The target is a nonstructural protein from Microvirus sp., or possibly one domain of it. The binder is an 87-residue minibinder.

Target sequence: MKTNVYSIYDIIMKTYSLPFYAIHDAHAKRICADLVQRGEGTTVYDHPEDHDLYFLGVYDDHTGLISPEHHPEFVQHLSDYIIPREVKDNE

Starting binder sequence: SNDDYGYAENLTPEEKQRLLRRLRRLKRRLIRLAKKVKDEEDRRKLYHTVGFIDQAFMFYEMYGVINRLVVEDIEDLADELIDEILQ

Predicted complex (target, then binder):
């Protein structure tokens, strides 16, 4: 069975997160939106503007390989999932 | 704020628990079917689908995040696979 593999890139630290699996781009994007909006305790929640979603490749459980091997592919800026917060007064 | 990916639902703790119970029931159903199927490729696909459920549990345990659309993505995959297996 082949499974899509994704990671969140921190553009300030220049590091990729631990990879995670998703059925397709939409599934991965929904996970990221949750982290941006509700993932308290993560840098993604604190600084979504510093994070981008990348597609790393497809994992094949028959071979143990992730393909393609060369380049992560940009999927989404996580700043796009920031939602307005309630202003506590009229100022 | 109204696009498919730009808004995660505000769920109460009880609503989150109902989503987790849906996934737990789906996991049990997939495992029961995997034990019955003769085709090894079908069994492997069923166990791989359980992997998405376990990853959703891990995200909830680590970050407190789960939403209806993520659960529906997994349920849709599982339903399509079950339909293919059962004809």

The site centers on a target helix bearing Arg30, Ile31, Asp34, Leu35, Gln37 and Arg38. Beside it lie the strand around Phe20 and Tyr21 and loop residues including Met1, Ile23, Asp61 and His62. The binder meets this surface with its N-terminal loop, helices 2 and 3, and the connecting loop between those helices.

All structures and outcomes here come from computational prediction, not from experiment. Each design modifies the incumbent, the best binder so far, and is compared with it. Replaced residues belong to the binder and their contact partners to the target.

## Design 1: F59L and D73A

Phe59 in helix 2 packs against Phe20, Ile31 and Leu35, while Asp73 in helix 3 touches His27 and forms a salt bridge with Arg30. With both replaced, the design is expected to be a much weaker binder and is dropped. No reliable pose emerges. Reduced hydrophobic packing, the missing charge pair or both could be responsible.

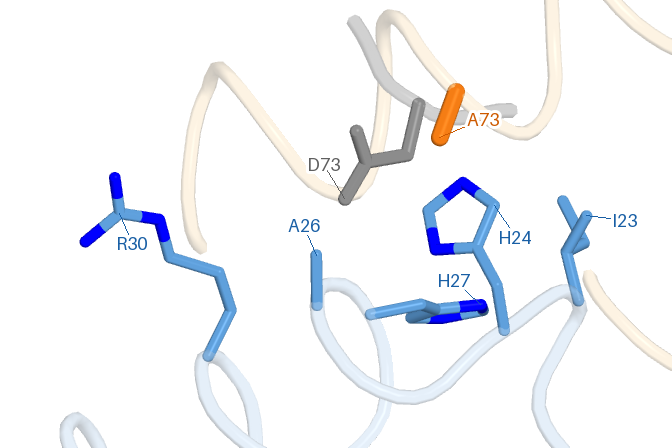
D73A near target Ile23, His24, Ala26, His27 and Arg30, with the old side chain gray, the new one orange and target residues blue. Each close-up shows one of several predicted models, with close polar atoms joined by dashes; the text counts only contacts that most of the models share.

## Design 2: Y5M and V65M

Tyr5 in the N-terminal loop lies against Ala26, Lys29, Arg30 and Tyr81, and Val65 in the connecting loop against Asp34 and Arg38. A much weaker binder is expected, so the starting sequence stays. The complex cannot be modeled confidently. Flexible methionine may substitute poorly for a flat ring or a compact branched side chain.

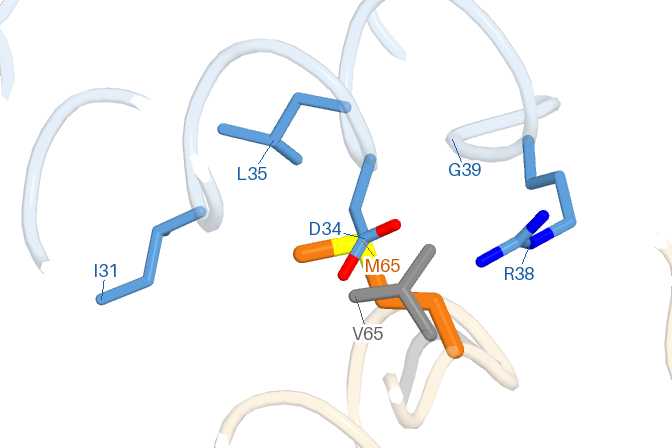
V65M near target Ile31, Asp34, Leu35, Arg38 and Gly39.

## Design 3: L77F

Leu77 in helix 3 packs against Ile23. The design is expected to be a stronger binder and becomes the incumbent. Phe77 keeps Ile23 and also reaches Met1, suggesting that the larger ring covers this hydrophobic patch more fully.

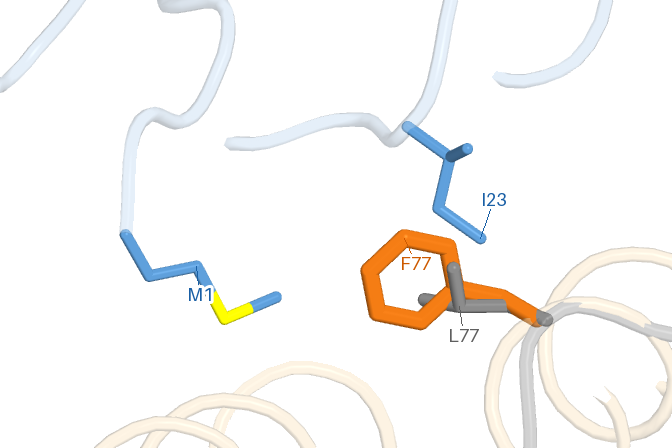
L77F with target Met1 and Ile23.

## Design 4: K45D

Lys45 in helix 2 rests against Met1. Reversing its charge is expected to give a comparable binder, and the replacement is not kept. Asp45 still touches Met1 but sits near the like charge of Asp61, and binder His48 loses a hydrogen bond to Thr3. The lysine's charge appears dispensable.

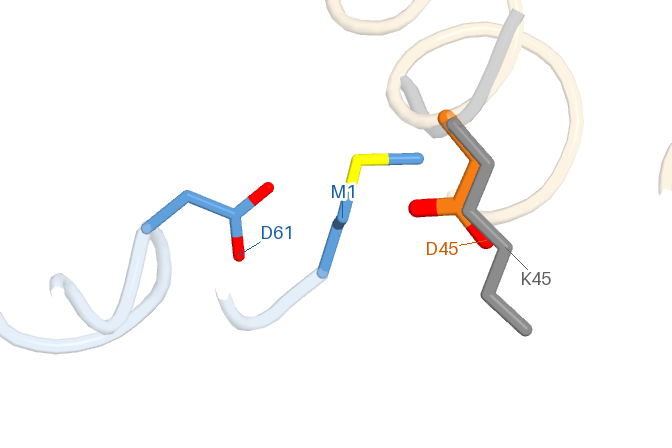
K45D with target Met1 and Asp61.

## Design 5: Q55R and L69Q

Gln55 in helix 2 packs on Phe20 and Tyr21 and hydrogen-bonds to the Tyr21 backbone. Leu69 in helix 3 touches Arg30. The pair is expected to make a much weaker binder and is discarded. No dependable pose is found. Arginine may be too long to fit against the strand, although this design cannot separate the two replacements.

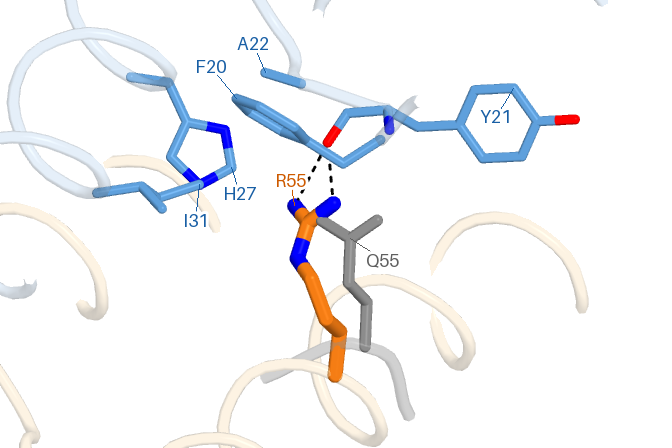
Q55R near target Phe20, Tyr21, Ala22, His27 and Ile31.

## Design 6: H48Q and Q55E

His48 in helix 2 contacts Met1, Thr3 and Tyr59, with a hydrogen bond to Thr3, while Gln55 lies along Phe20 and Tyr21. Neither a stronger nor a weaker binder is expected, and the incumbent stays. Gln48 touches Met1 and Asp61 without the Thr3 bond. Glu55 preserves glutamine's contacts, including the Tyr21 backbone bond, probably because the two are so alike in shape.

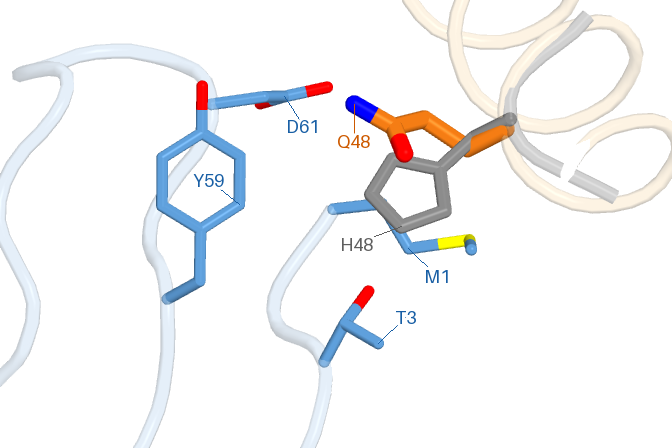
H48Q with target Met1, Thr3, Tyr59 and Asp61.

## Design 7: T49M and V65Y

Thr49 in helix 2 only grazes Met1, and Val65 sits against Asp34 and Arg38. This design is expected to be a far weaker binder and is set aside. Its pose is too uncertain to interpret. As in design 2, position 65 grows larger, which suggests limited room there, but each design carries a second replacement.

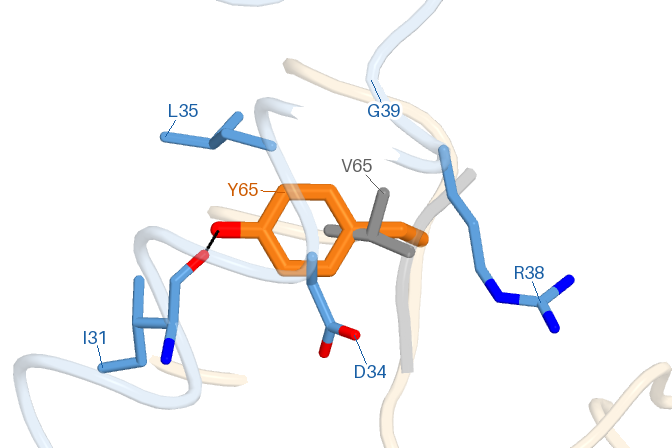
V65Y near target Ile31, Asp34, Leu35, Arg38 and Gly39.

## Design 8: F52Y and V65T

Phe52 in helix 2 covers Thr3, Tyr21, Ala22 and Ile23, while Val65 contacts Asp34 and Arg38. A stronger binder is expected, and both replacements carry forward. Tyr52 extends its packing to Met1. Thr65 retains valine's size and partners while offering a hydroxyl that can hydrogen-bond to Asp34. Either change could explain the gain.

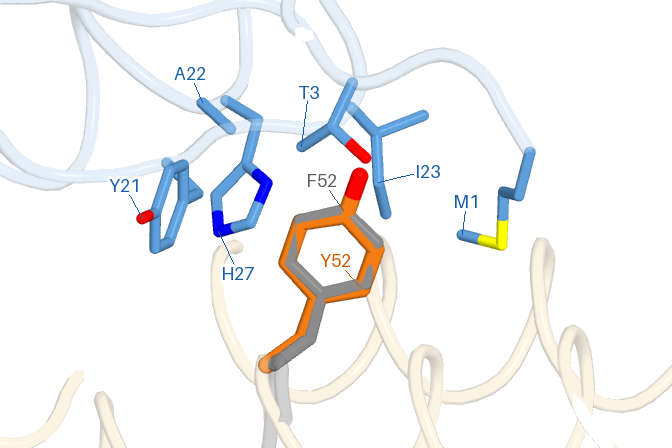
F52Y with target Met1, Thr3, Tyr21, Ala22, Ile23 and His27.

## Design 9: A8Q

Ala8 in the N-terminal loop packs on Asp34 and Gln37 and makes backbone hydrogen bonds with Gln37 and Arg38. The design is expected to be a weaker binder, so alanine stays. Gln8 retains only the Arg38 bond. A long polar side chain seems to keep the loop from settling against the target helix.

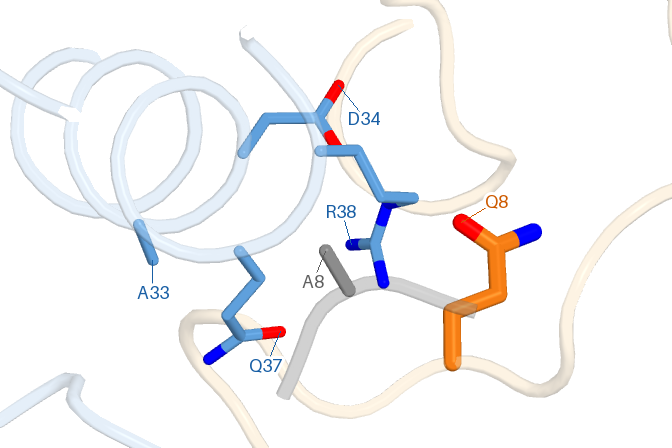
A8Q with target Ala33, Asp34, Gln37 and Arg38.

## Design 10: E41N and K45I

In helix 2, Glu41 hydrogen-bonds to His62 near the like charge of Asp61, and Lys45 touches Met1. Together the replacements are expected to yield a much weaker binder, and neither is kept. Ile45 still meets Met1, but Asn41 has no stable partner. Losing the His62 bond is a plausible cause, though a cost from isoleucine cannot be excluded.

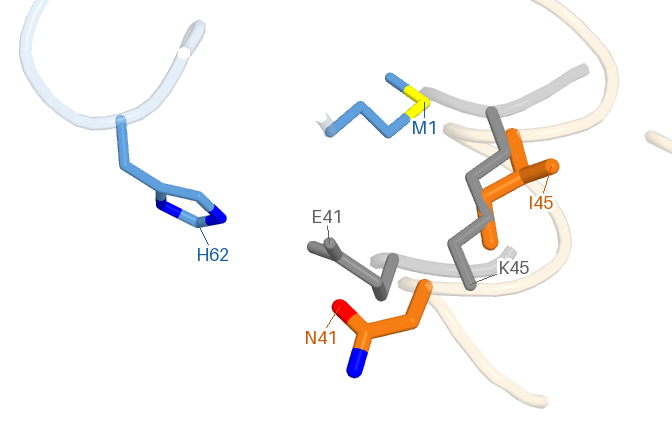
E41N and K45I with target Met1 and His62.

## Design 11: F59E and F77Y

Phe59 packs against Phe20, Ile31 and Leu35, and Phe77 against Met1 and Ile23. A far weaker binder is expected, leaving the incumbent in place. Glu59 keeps only Ile31 and Tyr77 only Ile23. Putting a carboxylate on a hydrophobic patch is probably the larger penalty, although the replacements are not separated here.

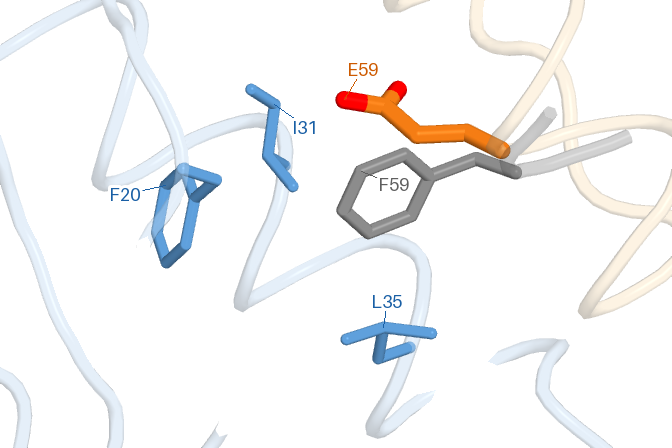
F59E with target Phe20, Ile31 and Leu35.

## Design 12: Y5D and V70H

Tyr5 lies on Lys29 and Arg30, and Val70 in helix 3 sits against His27, Arg30 and Ile31. The design is expected to be a much weaker binder and is dropped. Asp5 makes only marginal contact, and His70 retains just Ile31. Binder residues 66 and 67 also lose backbone bonds to Asp34, so the bulkier histidine may be displacing the connecting loop.

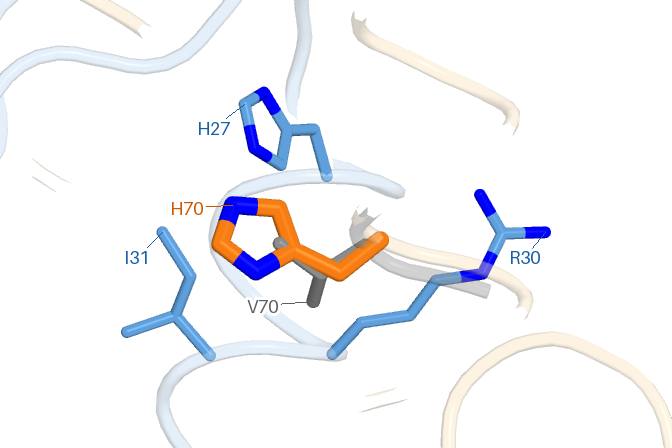
V70H with target His27, Arg30 and Ile31.

## Design 13: L69Q

Leu69, which touches Arg30, is now replaced alone. The result is expected to be an equally strong binder, or nearly so, and leucine stays. Gln69 maintains the Arg30 contact, so a hydrophobic residue seems unnecessary here. This points to Q55R as the likelier cause of the loss in design 5.

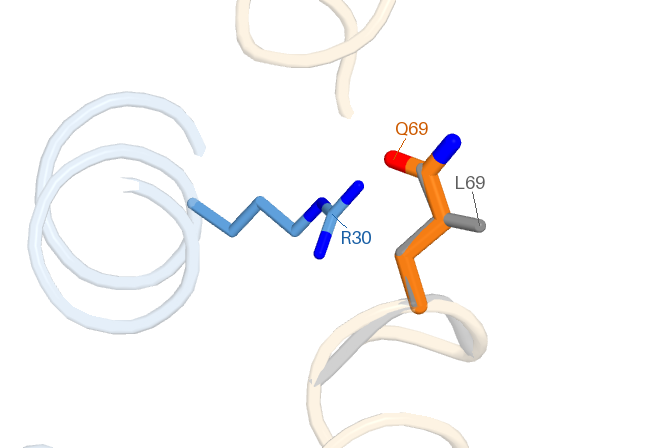
L69Q with target Arg30.

## Design 14: A8V and N67A

Ala8 packs on Asp34 and Gln37, with backbone bonds to Gln37 and Arg38. Asn67 in the connecting loop touches Asp34 and makes a backbone bond with it. The design is expected to be a stronger binder and takes over as incumbent. Val8 keeps alanine's contacts and adds Ala33, while Ala67 preserves those of asparagine. The added nonpolar packing may explain the gain, but neither replacement is tested alone.

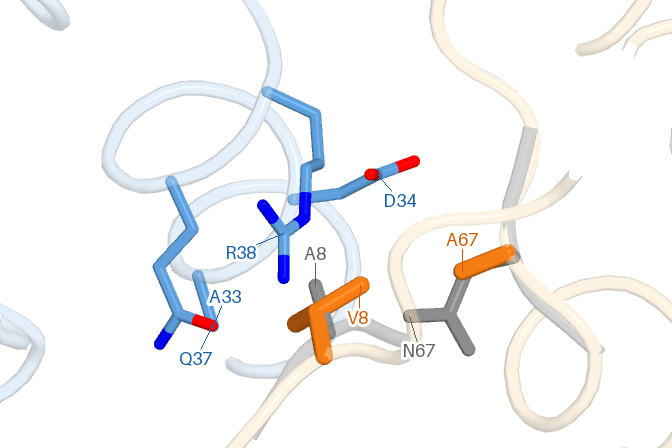
A8V and N67A with target Ala33, Asp34, Gln37 and Arg38.

## Design 15: G6L and K45D

Gly6 in the N-terminal loop contributes only a backbone bond with Gln37, and Lys45 rests on Met1. A stronger binder is expected, and both replacements are kept. Leu6 holds that bond and packs against Lys29, Arg30, Ala33 and Tyr81. Asp45 again touches Met1 near Asp61. Because K45D alone made little difference in design 4, the gain probably comes from leucine filling space that glycine left empty.

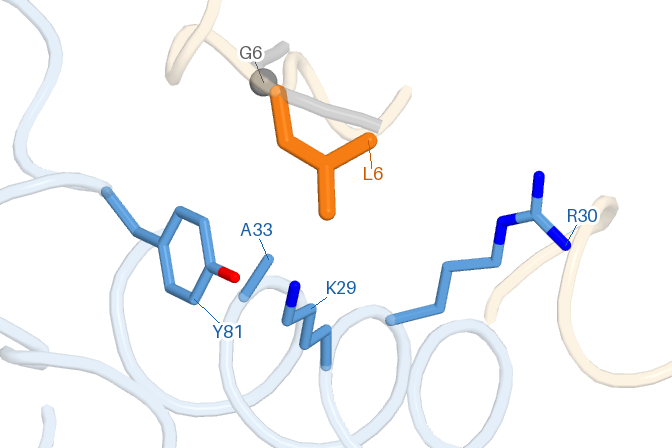
G6L with target Lys29, Arg30, Ala33 and Tyr81.

## Design 16: Y63N and F77Y

Tyr63 in helix 2 contacts Leu35 and Thr42, while Phe77 covers Met1 and Ile23. The design is expected to be a binder of similar strength and is not adopted. Asn63 and Tyr77 keep the same partners. Position 63 appears not to need a ring, and the apparent tolerance of Tyr77 further implicates F59E in design 11.

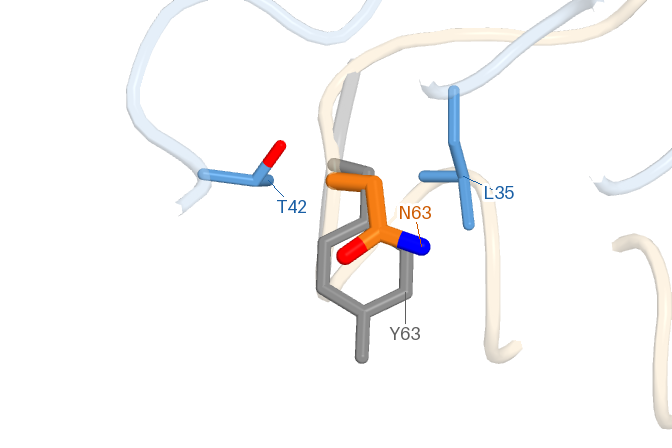
Y63N with target Leu35 and Thr42.

## Design 17: A67K

Ala67 packs on Asp34 and makes a backbone bond with it. Lysine here is expected to give a weaker binder, so the incumbent stands. Lys67 touches Arg30 and Asp34 but loses the bond. Binder Leu6 loses Arg30, Ala33 and its Gln37 bond, while binder Asp4 and Tyr5 pick up Arg30. The long, positive side chain may disturb the N-terminal loop's fit around that arginine.

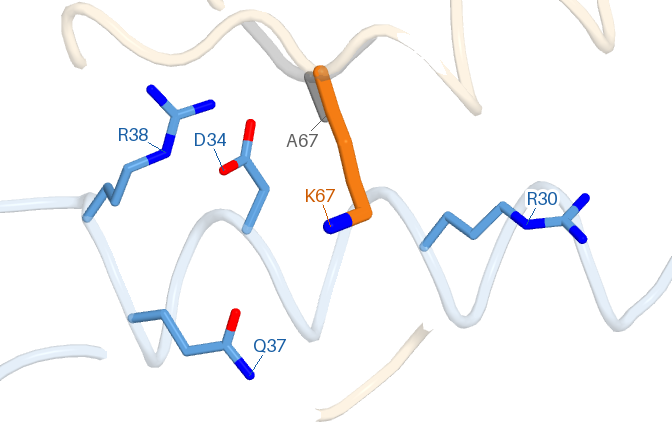
A67K with target Arg30, Asp34, Gln37 and Arg38.

## Design 18: V8H

Val8 packs on Ala33, Asp34 and Gln37 and makes backbone bonds with Gln37 and Arg38. The design is expected to be a much weaker binder and is discarded. His8 gives up all of these and touches Ile83 instead, and binder Leu6 and Asn10 also lose contacts with the target helix. Like glutamine, histidine seems too large or polar for this position.

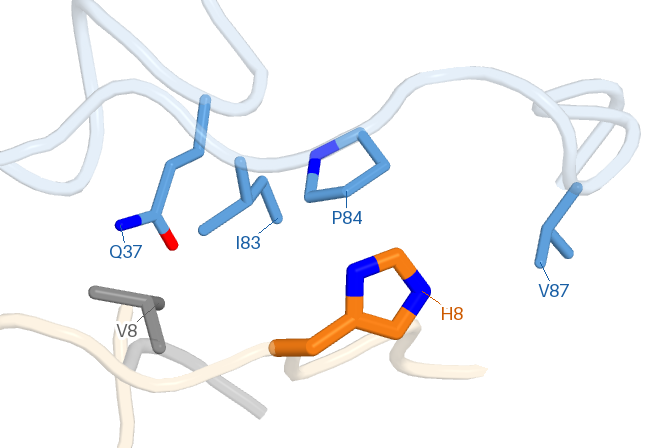
V8H with target Gln37, Ile83, Pro84 and Val87, the old binder overlaid on the new pose.

## Final design and the target's preferences

Design 15 is the best overall, carrying G6L, A8V, K45D, F52Y, V65T, N67A and L77F. It is expected to be a much stronger binder than the starting sequence, and its interface is modeled with confidence.

Final binder sequence: SNDDYLYVENLTPEEKQRLLRRLRRLKRRLIRLAKKVKDEEDRRDLYHTVGYIDQAFMFYEMYGTIARLVVEDIEDFADELIDEILQ

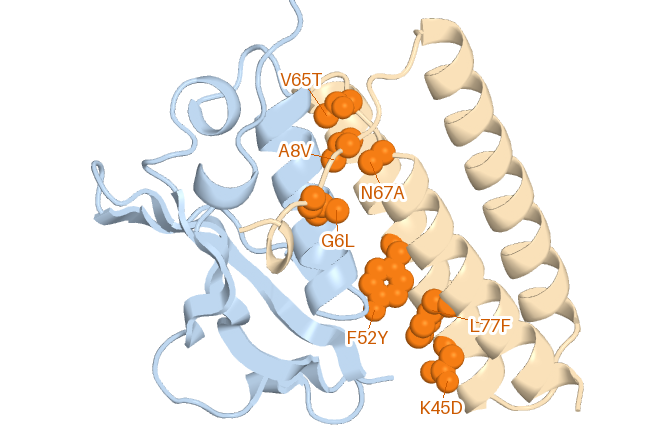
The final complex, with the target pale blue, the binder pale orange and side chains that differ from the start shown as orange spheres.

The predictions favor aromatic binder residues over the target's hydrophobic patches: Tyr52 and Phe77 toward Met1 and Ile23, and Phe59 toward Phe20 and Ile31. Along the target helix they favor leucine at binder position 6 and a compact nonpolar residue at 8, with backbone bonds to Gln37 and Arg38 intact. Small residues suit the connecting loop, where binder Thr65 and Ala67 sit against Asp34, and valine suits position 70.

The final model also retains polar links from binder Glu41 to His62, Arg44 to Asp61, Gln55 to the Tyr21 backbone and Asp73 to Arg30, although none is tested alone. Binder positions 45, 48, 63 and 69 appear to accept the polar alternatives tried.

The predictions disfavor glutamine or histidine at binder position 8 and lysine at 67. Less certainly, because the evidence comes from paired replacements, they argue against bulk at 65 or 70, arginine at 55, shortening Glu41, and giving up the aromatic ring at 5 or 59.